Designing a nanobody against a cyanobacterial PIN domain-containing protein

The target PIN domain-containing protein: MKVVLDTNIFISGWLWDGRPDQILKLGEIGEINVCASEELLTELAITLSQKKFKLKLQSWGFEVHNLMDGIRNSVEIYSIPKRYFPELRDPNDGIILATAIASQADYIITGDRDLLTLENYENIPILTAIDFLNIYFPGI

The starting nanobody, numbered sequentially: QVQLVESGGGLVRTGGSLRLSCAASGSSVKIHVTKWYRQAPGLQREWIATILRLNIKKYASSVEGRFTGSRENEETVYLYLNNLEPEDTAVYYCEVILKGRTESYWGQGTQVTVSS

This is the structural model for those sequences.
């Protein structure tokens, strides 16, 4: 089962206990295959470099690149074509859709309301973390 | 009331191996960050490793390549000590931060002694 996660799912899963944390754990144990692209990982690194996240990582003895190295080792990385997504207000959300198409992902997992409003894109369902887990991993 | 216990220390010969354990117990404990330290007699406490979820790990240069951290479960973290040298003789401590909490928790330490 291939999934694409938005950057907020990664950040929430690393920092806090909750549903995003459970999704990252499923990837760690091999129950799901987390797919990414270089563009997605670049956006994640930029977000983690914001002062509040950077300071939190430093309080644990890590820099952003330490986390990014671990994340790169835990995901499958795909090349994405440049695509235009007229349905999206934020062009950065297009990186998530392009990654999902290039990886042939089974699901997109996000909290982004603009993406969730689409419900699916090119037959790839777009779900929240809680809905994905309740449907496919209900014992967690 | 969270309790943190290190174990797995002992006496080994040069080139030997040990597995240290850092185990948290108490109500609703989930380890988020584990830091390992060691303190040789008469010296300052030295940071040696930090372990996050998803096998993200950072080591001091003095132990990198020889020591490996791993997460057993949400309550237990291991530190594998390989190719031990007499200079590795110290009391080893873990410090943890639990998910949903801000304070650190410390164990009492476990003694590692490496003989020639």

All structures and outcomes here are computed predictions, not laboratory measurements.

Round 1 swaps L to V at position 54, I to R at 56 and I to P at 97. Binder L54 touches target W14 and E28, binder I56 meets target W14, F62, L67 and G70, and binder I97 grazes target W60. Will these swaps let the binder engage the target more strongly?

Result: No, less strongly, by prediction, and the starting design remains the baseline. No reliable pose emerges. Arginine may suit the hydrophobic patch poorly, or proline may distort the backbone.

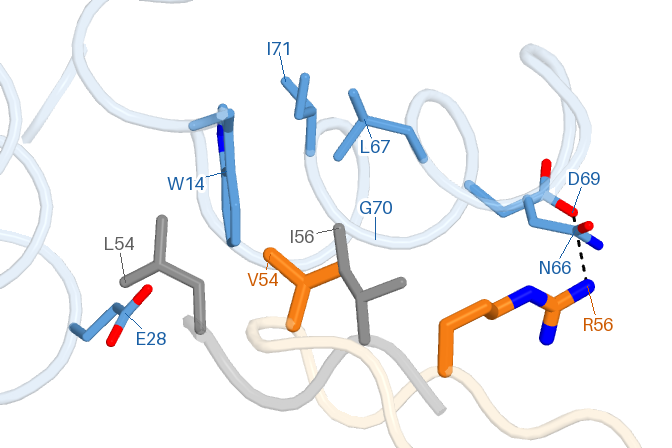
I to R at 56 and L to V at 54 near target W14, E28 and L67, with old side chains gray, new ones orange and target residues blue. Only one of the repeated predictions is pictured each time, with dashes for its possible hydrogen bonds; only those that persist from model to model count as bonds in the text.

Round 2 swaps R to F at position 53 in CDR2. The arginine rests against target W14 and forms salt bridges with target D21 and E28. Will the target be bound less tightly afterward?

Result: No, it is predicted to be bound more tightly, and this becomes the baseline. The phenylalanine contacts target W14, W60 and L67, while binder R71 gains a salt bridge to target E28. Burying a ring among hydrophobic residues probably outweighs the lost charge pairs.

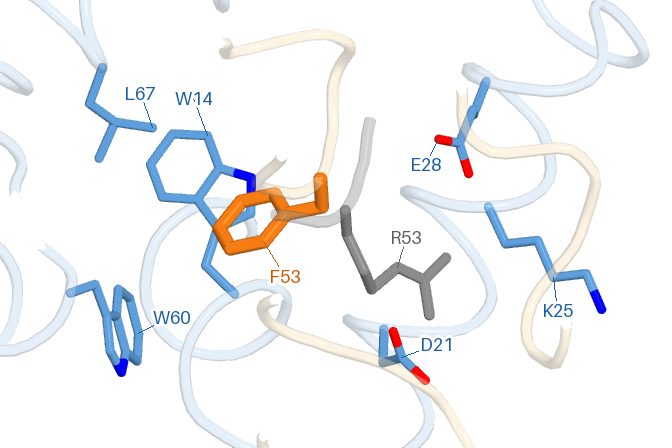
R to F at 53, with target W14, D21, E28, W60 and L67.

Round 3 swaps V to P at position 33, L to D at 52 and F to Y at 53. All three old residues touch target W60. The leucine also meets target F62, and the phenylalanine target W14 and L67. Is this variant expected to keep, gain or lose binding?

Result: It is likely to lose a great deal, so the baseline stays. The binder cannot be placed with confidence. Burying aspartate against aromatic rings is one plausible cost among the three changes.

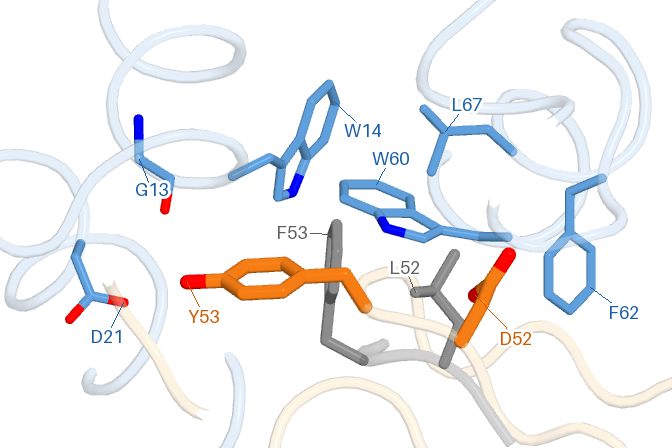
F to Y at 53 and L to D at 52, laid onto the earlier pose beside target W14, W60 and F62.

Round 4 swaps I to W at position 56, where the isoleucine lies against target F62, L67 and G70. Would this variant bind any differently from the baseline?

Result: Yes, far more weakly in the prediction, and the swap is dropped. There is no dependable pose to inspect, but tryptophan may be too bulky beside this target helix.

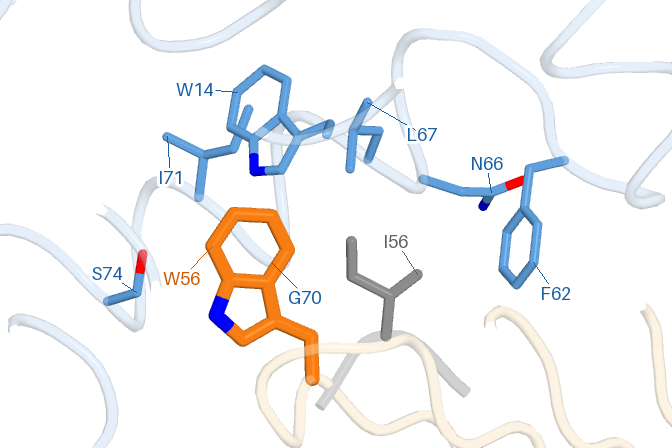
I to W at 56, with target F62, L67 and G70.

Round 5 swaps K to F at position 99 in CDR3. On the target, the lysine hydrogen-bonds to the G13 backbone, touches W16 and D17, and forms a salt bridge with D21. Will the swap strengthen engagement?

Result: No, predicted binding weakens, and lysine stays. The ring still touches target W16 and D17 but makes neither polar interaction, suggesting that this acidic spot prefers a positive side chain.

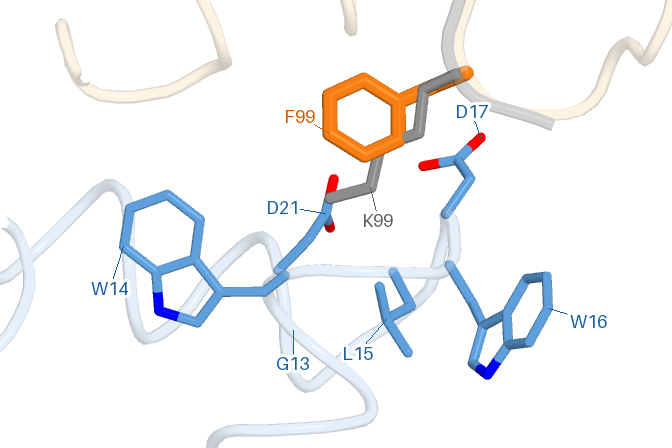
K to F at 99, with target G13, W16, D17 and D21.

Round 6 swaps V to F at position 33 in CDR1, where the valine sits against target W60. Will the target be held less tightly?

Result: Yes, far less tightly as modelled, so valine remains. No trustworthy pose is found. The space beside target W60 may be too small for another ring.

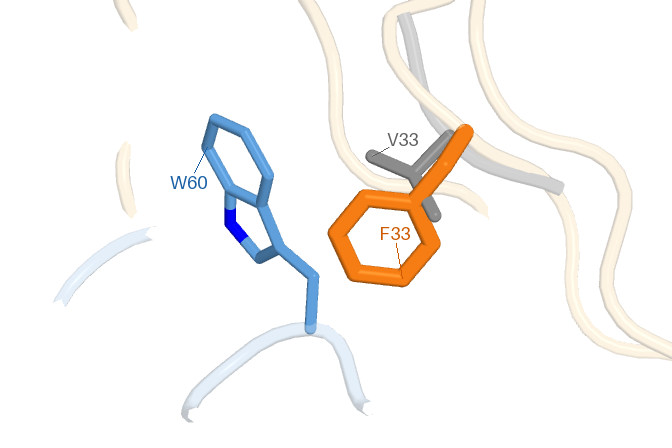
V to F at 33, beside target W60.

Round 7 swaps T to I at position 50, L to Y at 52 and K to R at 57. The threonine and leucine touch target F62, which the lysine only brushes, and the leucine also meets target W60. Should we expect binding to be kept, gained or lost?

Result: A large loss is predicted, and the baseline holds. Crowding around target F62 is possible, but without a credible pose no contacts explain the loss.

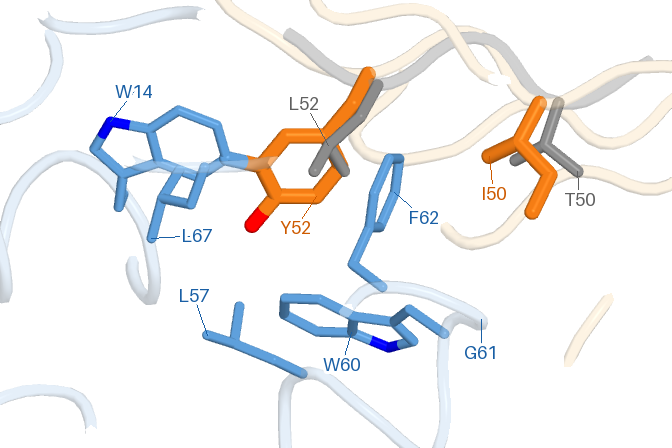
L to Y at 52 and T to I at 50, with target W60 and F62.

Round 8 swaps T to L at position 50, L to I at 52 and L to Y at 54. On the target, the old residues contact F62, the W60 and F62 pair, and W14, respectively. Would binding differ from the baseline?

Result: Yes, it is computed to be much weaker, and nothing is kept. The binder's placement is uncertain. These side chains can all make hydrophobic contacts, so shape may be the problem.

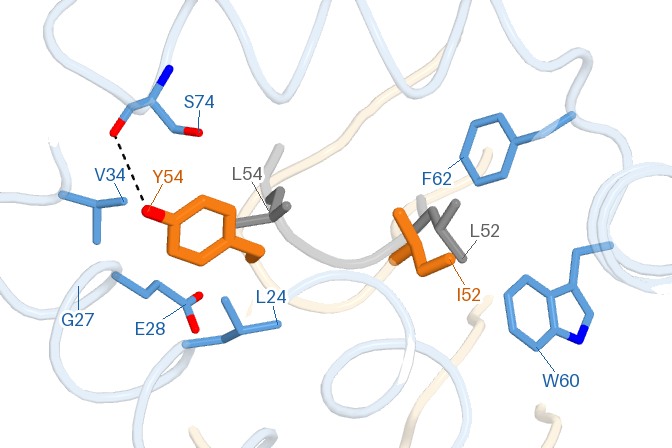
L to Y at 54 and L to I at 52, with target L24, E28, W60 and F62.

Round 9 swaps V to A at position 33, L to F at 52 and I to V at 56. The old residues together cover target W60, F62, L67 and G70. Will the binder engage more strongly?

Result: No, far less strongly by prediction, leaving the baseline unchanged. No convincing pose appears. Shrinking two side chains while enlarging a third may spoil their joint fit.

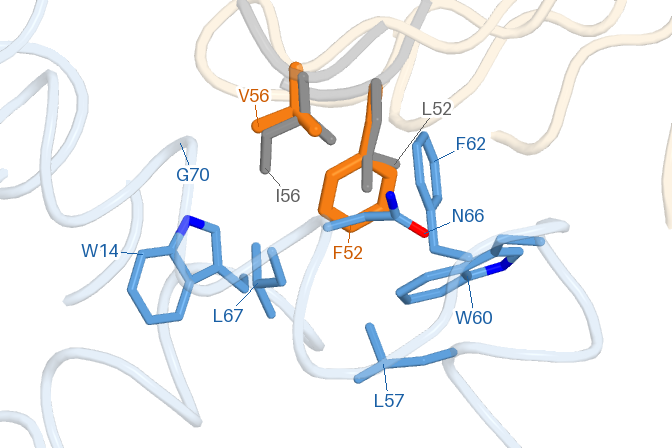
I to V at 56 and L to F at 52, with target W60, F62 and L67.

Round 10 swaps only L to F at position 52, where the leucine contacts target W60 and F62. Will the target be bound less tightly?

Result: Yes, less tightly in the model, so leucine stays. The new ring keeps both contacts and reaches target L67, but binder F53 loses that residue, so the neighbouring rings may compete for space. The milder loss suggests that the other swaps contributed in round 9.

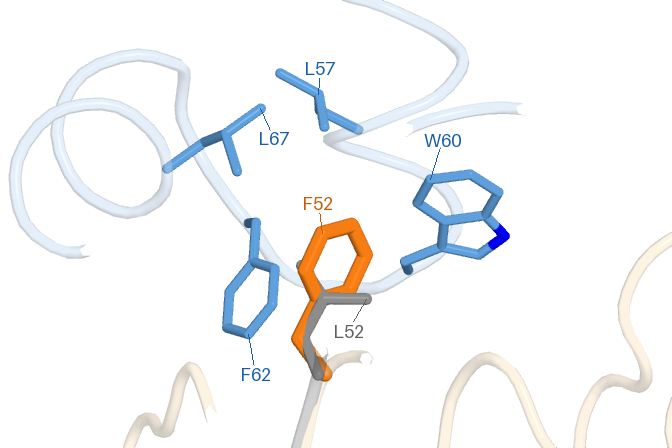
L to F at 52, with target W60, F62 and L67.

Round 11 swaps H to Q at position 32, I to G at 56 and K to A at 99. The histidine hydrogen-bonds to the target's W14 backbone and touches its W60. The isoleucine meets target F62, L67 and G70, and the lysine target G13, W16, D17 and D21. Is the variant expected to keep, gain or lose binding?

Result: It is likely to lose binding and is set aside. The pose shifts. Glutamine still touches target W60, but glycine and alanine hardly reach the target. Losing hydrophobic contacts and the lysine's salt bridge probably matters, though the swaps are not separated.

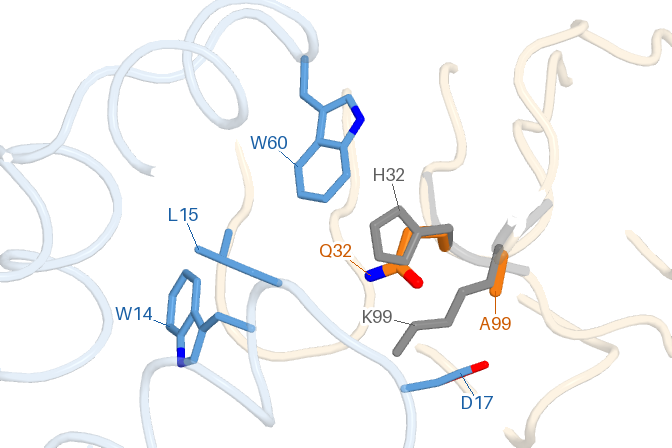
K to A at 99 and H to Q at 32 near target W14, D17 and W60, with the old binder laid onto the new pose.

Round 12 swaps T to D at position 50, L to V at 54 and I to T at 56. On the target, the threonine touches F62, the leucine W14, and the isoleucine F62, L67 and G70. Would these swaps change binding?

Result: Yes, it is predicted to weaken, and the baseline stands. Aspartate meets target F62, valine target E28, and the new threonine target F62, N66 and L67. Contact persists, but more polar groups probably suit the hydrophobic patch less well.

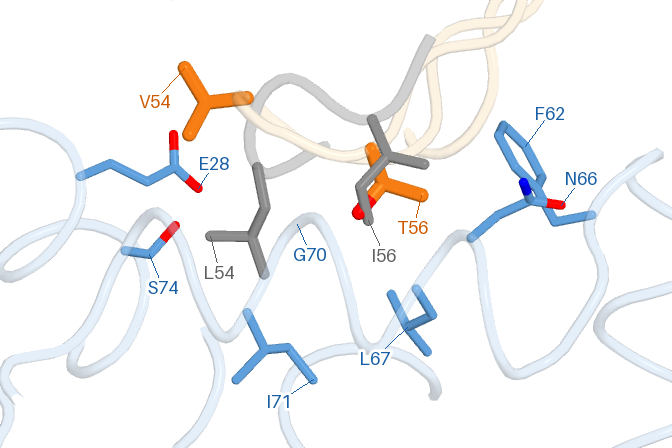
I to T at 56 and L to V at 54, with target E28, F62, N66 and L67.

Round 13 swaps K to L at position 35, T to D at 50 and L to G at 52. The lysine skims target S59 and W60, the threonine touches target F62, and the leucine meets both rings. Will engagement be stronger?

Result: No, it is predicted to be far weaker, and the swaps are discarded. No pose is reliable. Glycine may leave a gap over the rings while aspartate brings an unpaired charge beside them.

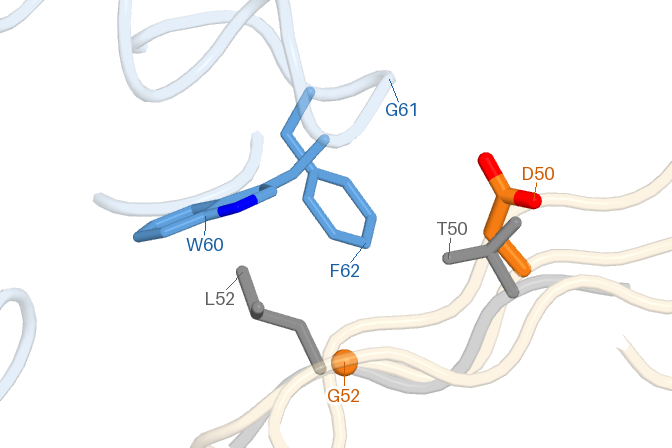
T to D at 50 and L to G at 52, with target W60, G61 and F62.

Round 14 swaps H to Q at position 32, L to Q at 54 and I to Y at 97. The histidine bonds to the target's W14 backbone and touches its W60, the leucine rests on target W14, and the isoleucine grazes target W60. Will the target be bound less tightly?

Result: No, far more tightly by prediction, and this becomes the baseline. Binder Q32 preserves the histidine's contacts, Q54 touches target E28 and makes a backbone hydrogen bond to it, and binder Y97 settles against target W60. Binder F53 trades target L67 for L24 and E28. Fuller coverage of the tryptophan and a polar neighbour for the glutamate may both help, but no single swap can be credited.

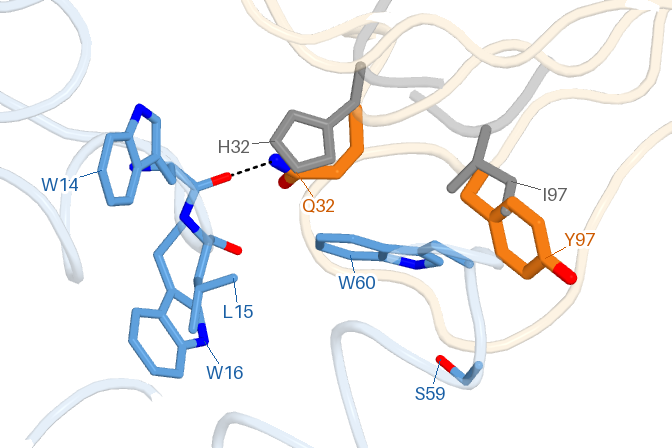
H to Q at 32 and I to Y at 97, with target W14 and W60.

Round 15 swaps Q to Y at position 54, N to G at 55 and Y to I at 97. The glutamine engages target E28, the asparagine hydrogen-bonds to target S74 and the G70 backbone, and the tyrosine touches target W60. Is binding expected to hold, rise or fall?

Result: It is likely to fall sharply, so the baseline is retained. The new tyrosine reaches target L24, I71 and S74, but glycine only brushes target E28, and isoleucine target W60. The missing hydrogen bonds and aromatic contact are plausible causes.

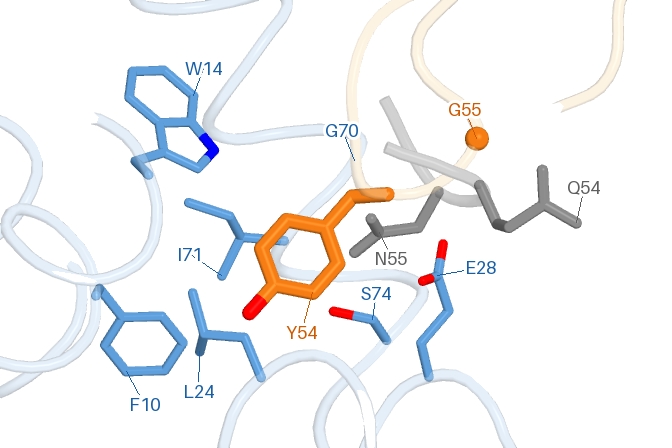
Q to Y at 54 and N to G at 55, with target L24, E28, G70 and S74.

The best design carries the swaps from rounds 2 and 14 and is predicted to bind far better than the start, with a confidently modelled interface: QVQLVESGGGLVRTGGSLRLSCAASGSSVKIQVTKWYRQAPGLQREWIATILFQNIKKYASSVEGRFTGSRENEETVYLYLNNLEPEDTAVYYCEVYLKGRTESYWGQGTQVTVSS

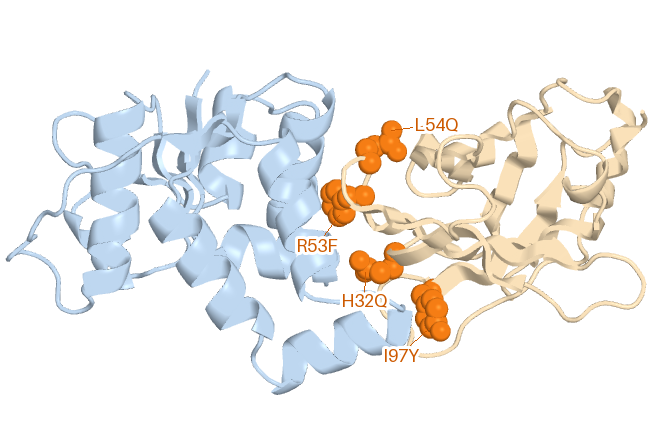
The final complex, with the target pale blue, the binder pale orange and side chains that differ from the start as orange spheres.

The predictions favor a binder that closely fits the target's hydrophobic W14, W60, F62 and L67. On the binder, that means modest side chains at V33, T50, L52 and I56, an aromatic ring at F53, and Q32, Q54 and Y97 as a set. Around this core, they favor a positive binder K99 near target D17 and D21, and hydrogen bonds from binder positions 32, 54 and 55 to target W14, E28, G70 and S74.

They disfavor aromatic swaps at binder positions 33, 52, 56 and 99, each of which loses predicted binding on its own. With less certainty, since the evidence comes from combined swaps, they also disfavor charge at 50, 52 or 56, tyrosine at 54, and glycine at 52, 55 or 56.